The target was the bacterial small ribosomal subunit protein uS17.

Target sequence: MERNSRKVIIGNVVSNKMDKTIVVEVATFVSHPLYKKQMKKTTKFKAHDENNECLIGDRVKIMETRPLSREKRWRLVEILERVK

Starting nanobody (VHH), numbered sequentially along the chain: QVQLQESGGGLVQAGGSLRLSCAASGSIDHIGQEGWYRQAPGKEREFVAAIKSSGRTIYADSVKGRFTISRDNAKNTVYLQMNSLKPEDTAVYYCAVVQVRYGILRYWGQGTQVTVSS

Modelled complex:
């Protein structure tokens, strides 16, 4: 835990089924060490959505927070772009 | 595959009401959210309202208090009740459905025109 620095990530909501909980998928691109080809790598994060305002497909900013549960260590900061 | 059929659009005077319907057919299992979008000429399509599988509803700020989304699960139909209509609400309204099975699939209806005259 970093008290003076809170990590912020941006991704897309892929699940909003649970009350006050979203799953956010974050894609990164890494170079393959042998072929100089970019490969997509995705990671999923559970985040707290206090007002249940996110929809599947929303592009969101989430921020690291104190653990709210075993798996929920992030919270919704902002919906950057509503799913179209 | 999911097929969506919108209905209920038309011409109405400002202050009036319309009720849009979106009937879903085909492979309609695992629907995670259903919603309405609209597109005015020369503008990007924008979010209007959505209902999650839980029944929870979300609205764009511009329509809160005037529009109500609801679902009749027996008829596989989603409704948008539009009250206190304004000329700014003039647009083609599209129904959208998100199916969540092995991945996320989004389906769109053909759209229905809503025209609000001054």
């Amino acid at each position: 835990m970093e008290r003076n620095s809170r990590k912020v990530i941006i991704g897309n909501v892929v699940s909003n089924k649970m009350d006050k909980t979203i799953v956010v998928e974050v894609a990164t691109f890494v170079s393959h060490p042998l072929y100089k080809k970019q490969m997509k790598k995705t990671t999923k994060f559970k985040a707290h959505d206090e007002n249940n305002e996110c929809l599947i497909g929303d592009r969101v900013k989430i921020m690291e927070t104190r653990p709210l549960s075993r798996e929920k260590r992030w919270r919704l900061v902002e919906i950057l772009e509503r799913v179209k | 595959q999911v097929q969506l059929q919108e209905s209920g659009g038309g011409l109405v005077q400002a202050g009036g009401s319309l009720r849009l319907s979106c009937a879903a057919s085909g492979s309609i299992d695992h629907i995670g959210q259903e919603g309405w979008y609209r597109q005015a000429p020369g503008k990007e399509r924008e979010f209007v309202a959505a209902i999650k599988s839980s029944g929870r509803t979300i609205y764009a700020d511009s329509v809160k208090g005037r529009f109500t989304i609801s679902r009749d699960n027996a008829k596989n139909t989603v409704y948008l009740q539009m009250n206190s209509l304004k000329p700014e609400d003039t647009a083609v309204y599209y129904c959208a459905v998100v199916q969540v099975r092995y991945g996320i699939l989004r389906y769109w209806g053909q759209g229905t025109q809503v025209t609000v005259s001054s």

All structures and effects described here were computed, and none was confirmed by experiment.

The first mutant carried I104R in the binder's CDR3 and was predicted to diminish binding. Isoleucine had rested against target V14 and I56. Arginine reached the same pair, but binder R106 lost its hydrogen bond to the backbone of target I56. A charged side chain was probably a poor match for these hydrophobic residues, and the starting sequence remained the working design.

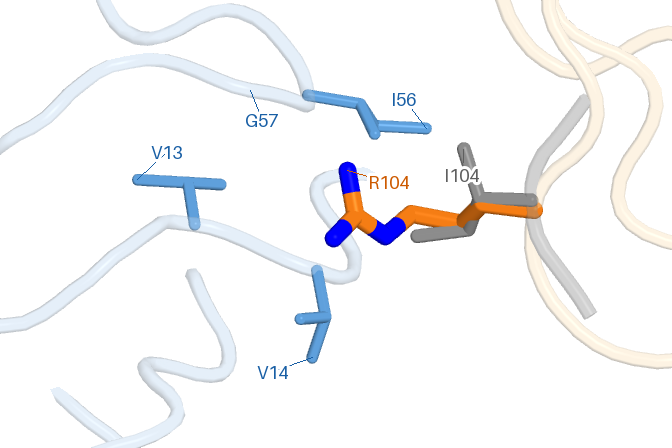
Binder I104R near target V13, V14, I56 and G57, with the old side chain in gray, the new one in orange and target residues in blue. In every panel, a dashed line is a polar contact in that particular model; the text follows the consensus of the predictions, so the two can differ.

With G32E in CDR1, predicted affinity stayed about the same. Glycine had made no steady contact, and glutamate only grazed target K17 and I56, forming no salt bridge with the lysine in this model. The replacement was not kept.

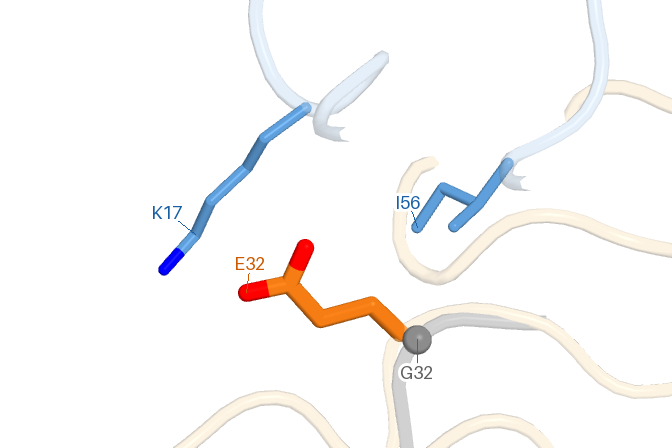
Binder G32E beside target K17 and I56.

The replacement I104F made the modelled interaction weaker. Phenylalanine lay against target V14 and I56 as isoleucine had, while binder R106 traded its hydrogen bond to the backbone of target I56 for packing and a backbone hydrogen bond at target K84. Arginine and phenylalanine had both disturbed R106, which suggested that extra bulk at binder position 104 was a problem even when hydrophobic.

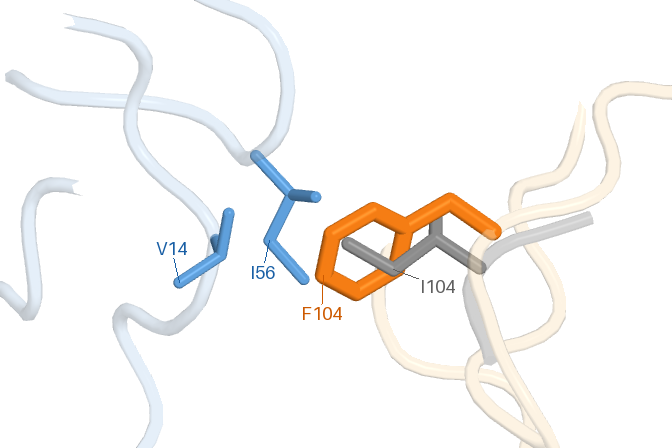
Binder I104F with target V14 and I56.

In CDR2, R56I was predicted to diminish binding greatly. The arginine had formed a salt bridge with target D19 and packed against target N52. A short, branched hydrocarbon could not pair with the aspartate and may have been ill suited to this polar patch. The mutant could not be placed reliably on the target, so its own contacts were unknown.

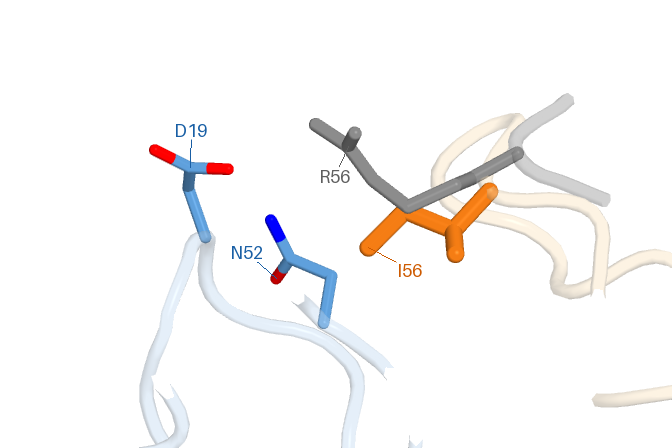
Binder R56I, superimposed on the working design's pose, near target D19 and N52.

R106Q in CDR3 left predicted affinity essentially unchanged. Arginine had donated a hydrogen bond to the backbone of target I56, whereas glutamine merely brushed target V83. That bond therefore seemed dispensable, and its loss was unlikely to be the whole explanation for the results at binder position 104. The working design retained R106.

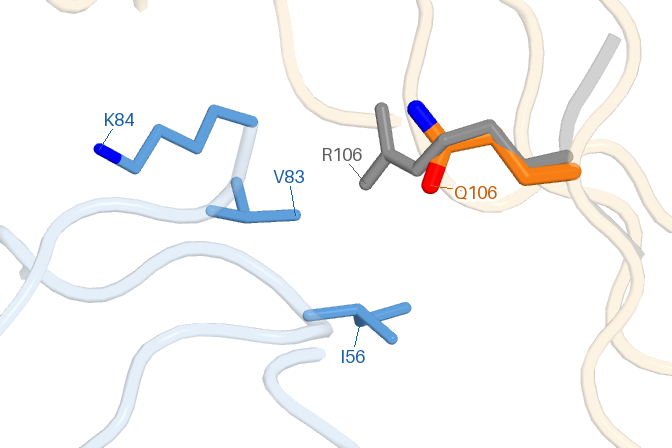
Binder R106Q alongside target I56, V83 and K84.

Predicted affinity increased with I58V in CDR2. Valine, smaller by a methylene group, sat against target E53 and L55 just as isoleucine had, and binder R56 now packed against target D19 in addition to forming its salt bridge. The smaller side chain may have let the loop settle more closely while preserving the hydrophobic contact. This mutant became the working design.

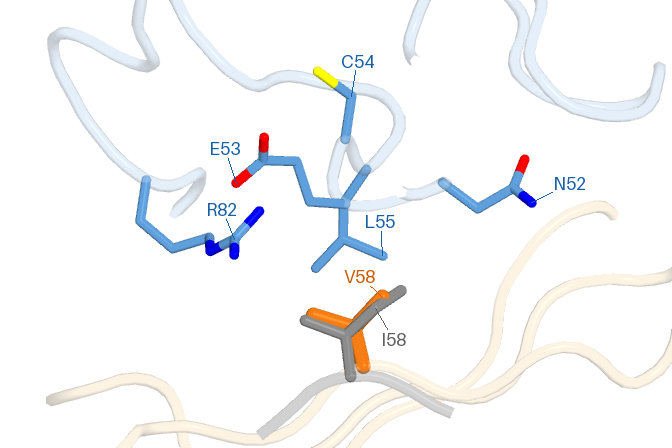
Binder I58V among target N52, E53, C54, L55 and R82.

K52T, also in CDR2, made little difference to the modelled interaction. Lysine had lain along target N16 and hydrogen-bonded to the backbone of target N52 and C54, while threonine hardly reached target N16 and L55. Binder R56 gained hydrogen bonds to the backbone of target N16 and K17 but stopped packing against target D19. The hydrogen bond from binder Q33 to target N16 and the salt bridge from binder E44 to target K84 also disappeared. Gains and losses apparently balanced, and the replacement was dropped.

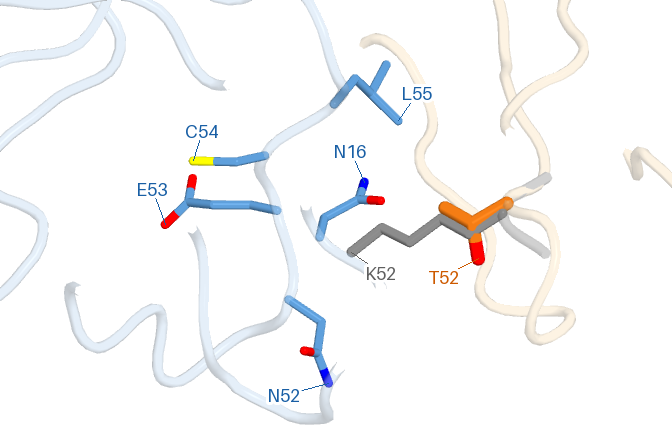
Binder K52T with target N16, N52, E53, C54 and L55.

The next mutant combined S54Y and R56E, and predicted affinity held roughly steady. Tyrosine packed against target K17, which serine had only skimmed. Glutamate kept the contact with target N52 but put a negative charge near target D19 in place of the salt bridge. Binder Y37 lost its contacts with target V83 and K84, and binder R106 came to rest on V83. The tyrosine might have offset the charge repulsion, but neither replacement was tested alone, and neither was kept.

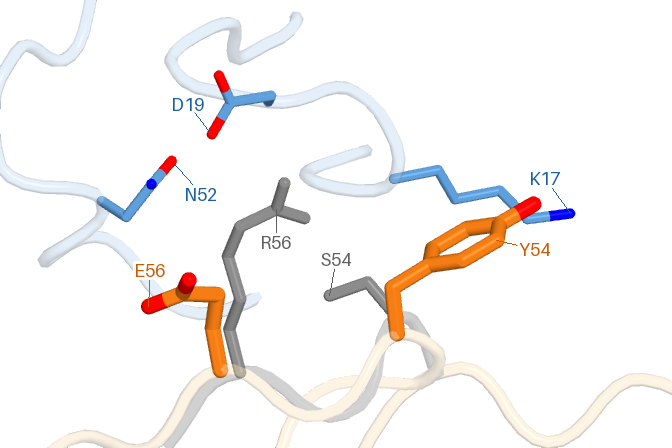
Binder S54Y and R56E near target K17, D19 and N52.

When R56N was paired with V100Y in CDR3, the modelled interaction got much weaker. Binder R56 had engaged target D19 and N52, and V100 had been in marginal contact with target I56. No dependable bound arrangement emerged for the mutant, so the cause could have been the missing salt bridge, the bulky tyrosine or both.

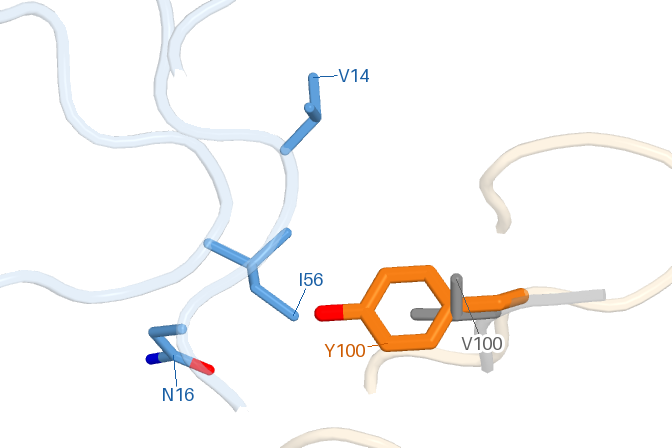
Binder V100Y, overlaid on the working design's pose, with target V14, N16 and I56.

G32N decreased predicted affinity. Glycine had scarcely met target N16 and I56, whereas asparagine hydrogen-bonded to the former and packed against the latter. These added contacts did not explain the decline.

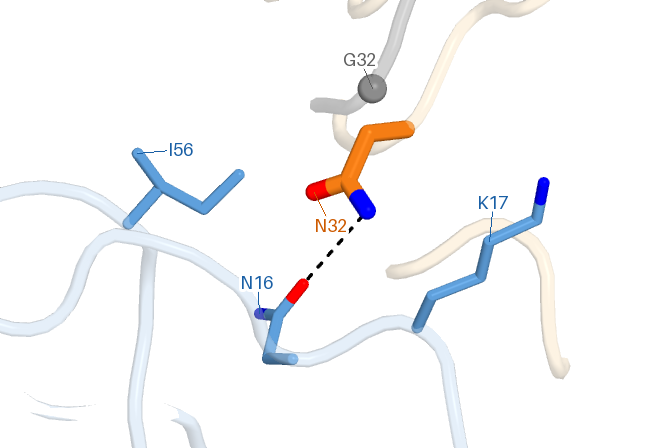
Binder G32N next to target N16, K17 and I56.

G32E was tried again, now in the presence of V58, and was predicted to boost binding. In place of glycine's faint contacts, glutamate lay against target K17 and formed a salt bridge with it. Binder R106 gained packing against target V83, while binder Y37 let go of V83 and K84. The new charge pair was the likely benefit. Since the same replacement had been neutral in the starting sequence, its value seemed to depend on how the rest of the binder was seated. G32E joined I58V in the working design.

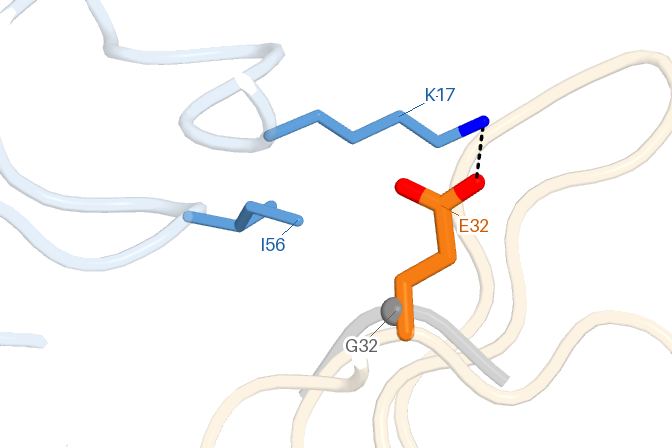
Binder G32E shown with target K17 and I56.

R56N together with V100T had no appreciable effect on predicted binding. Asparagine gave up the salt bridge to target D19 and kept only a light touch on target N52. Threonine, like valine, stayed at the fringe of target I56, and binder K52 gained a hydrogen bond to the backbone of target C54. The salt bridge thus appeared unnecessary here. This cast suspicion on the tyrosine in the earlier R56N and V100Y mutant, although G32E had been added in between. The working design was unchanged.

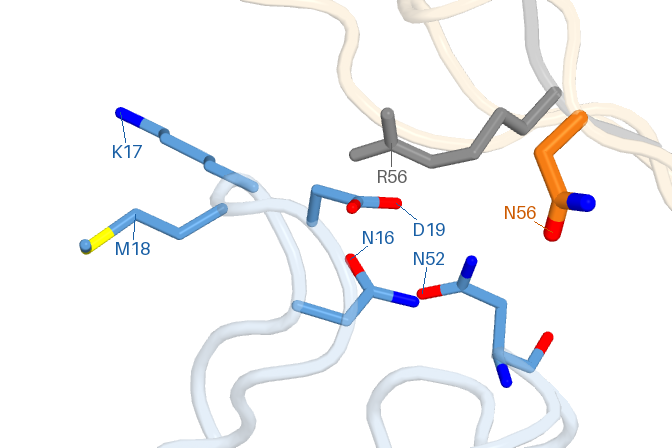
Binder R56N near target N16, K17, M18, D19 and N52.

With K52N and I104V, the modelled interaction got stronger. Binder K52 had packed against target N16 and hydrogen-bonded to the backbone of target N52. The new asparagine concentrated on target N16, packing against it and hydrogen-bonding to both its side chain and its backbone, while binder Q33 lost its own bond to that residue. Valine preserved isoleucine's contacts with target V14 and I56. Binder S54 also gained a hydrogen bond to the backbone of target K17, and binder R45 came against target K84. The shorter side chains may have allowed a closer fit, though their contributions could not be separated. Both were carried into the working design.

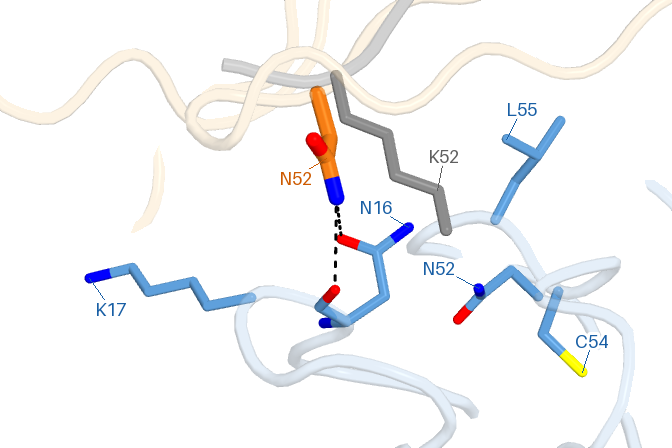
Binder K52N among target N16, K17, N52, C54 and L55.

Predicted affinity decreased sharply with Q33S in CDR1. Glutamine had stretched across target L55 and I56 and hydrogen-bonded to the backbone of I56. Serine was probably too short to do the same, although the mutant yielded no trustworthy pose in which to check this.

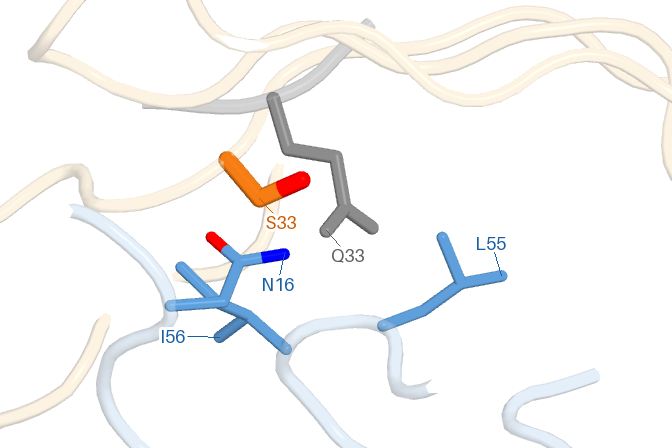
Binder Q33S beside target N16, L55 and I56.

A mutant carrying R56H and V104Y was predicted to diminish binding severely. Histidine stayed against target N52 but lacked arginine's contacts with target D19 and its hydrogen bond to the backbone of target K17. Tyrosine found no stable contact where valine had covered target V14 and I56. Binder V98 and R106 lost their interactions with target I56, and binder R45 left target K84, although binder Y37 regained a hydrogen bond to the backbone of target V83. The result fitted the earlier trouble with large residues at binder position 104, but the histidine may have contributed too.

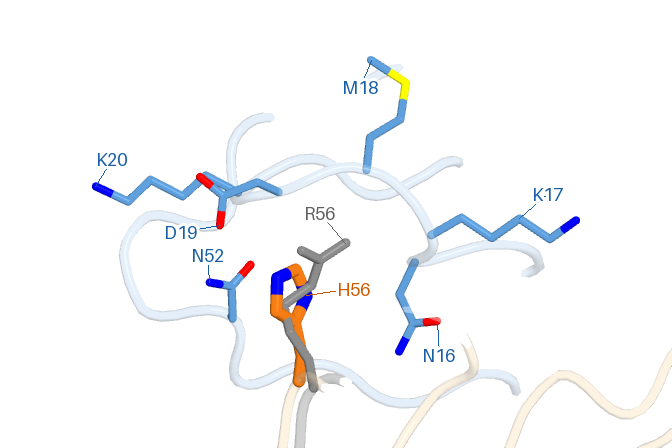
Binder R56H with target N16, K17, M18, D19, K20 and N52.

N52Y in the binder left the modelled interaction far weaker. The asparagine had been hydrogen-bonded to both the side chain and the backbone of target N16. The mutant's position on the target was too uncertain to interpret, but a large ring plausibly could neither fit that space nor reproduce the amide's bonds.

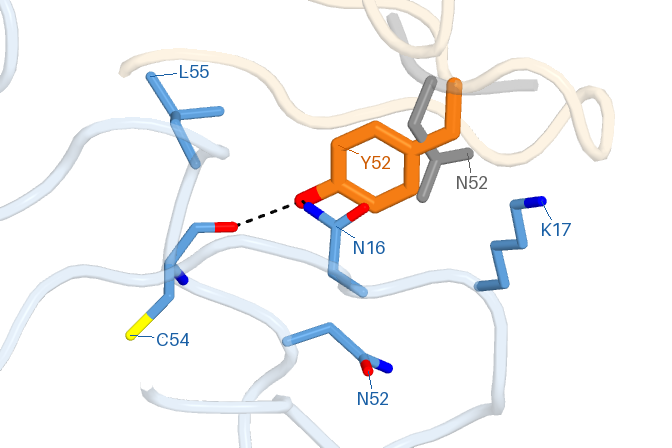
Binder N52Y, laid onto the working design's pose, near target N16, K17, N52, C54 and L55.

Combining S54D in CDR2 with V98S in CDR3 decreased predicted affinity. Aspartate lost serine's hydrogen bond to the backbone of target K17 and, despite its opposite charge, made only glancing contact with that lysine. Serine at binder position 98 did not replace valine's packing against target I56. Binder N52 also lost its packing and side-chain hydrogen bond with target N16, and binder R45 its contact with target K84. New hydrogen bonds from binder Y37 and R106 to the backbone of target V83 and K84, respectively, evidently did not compensate. Either replacement could have been responsible, and both were discarded.

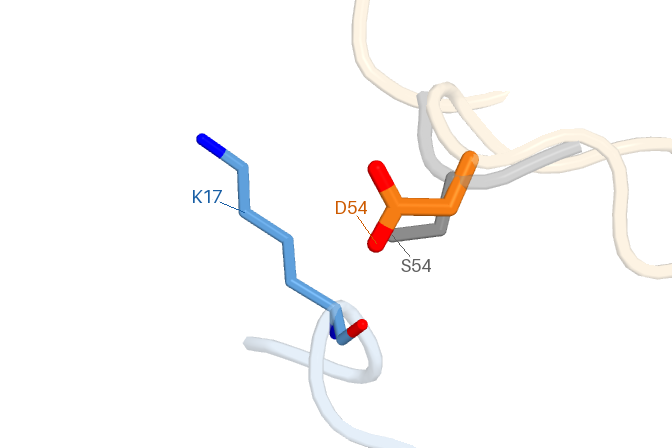
Binder S54D next to target K17.

The best design overall carried G32E, K52N, I58V and I104V. Its predicted binding was far stronger than that of the starting nanobody, and its interface was modelled with moderate confidence.

Final sequence: QVQLQESGGGLVQAGGSLRLSCAASGSIDHIEQEGWYRQAPGKEREFVAAINSSGRTVYADSVKGRFTISRDNAKNTVYLQMNSLKPEDTAVYYCAVVQVRYGVLRYWGQGTQVTVSS

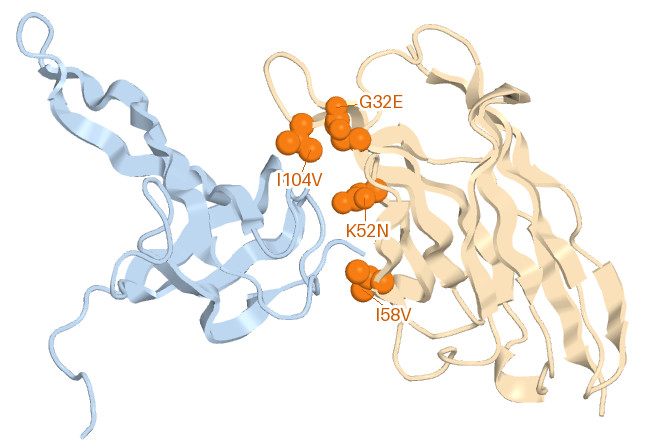
The whole final complex, with the target in pale blue, the binder in pale orange and the side chains that differ from the start as orange spheres.

Taken together, the predictions favored a binder that covered the target's hydrophobic V14, L55 and I56 with compact side chains. In the binder, V58 and A50 met target L55, V98 met target I56, and V104 met target V14 and I56. Binder position 33 appeared to need the reach of glutamine, which combined packing on this patch with a backbone hydrogen bond. Binder framework residues Y37, E44, R45, F47 and W108 contacted the target's C-terminal end, but they were never varied, so their preferences remained unknown.

Along the target's loop from N16 to D19, the predictions favored well-placed polar partners: glutamate at binder position 32 for the charge of K17, asparagine at 52 for N16, and possibly serine at 54 for the K17 backbone. Arginine at binder position 56 paired with target D19, although asparagine and glutamate were each tolerated in one combination. The binder changes to avoid on this evidence were bulky residues at 104, tyrosine at 52 and perhaps at 100, serine at 33, isoleucine at 56 and asparagine at 32.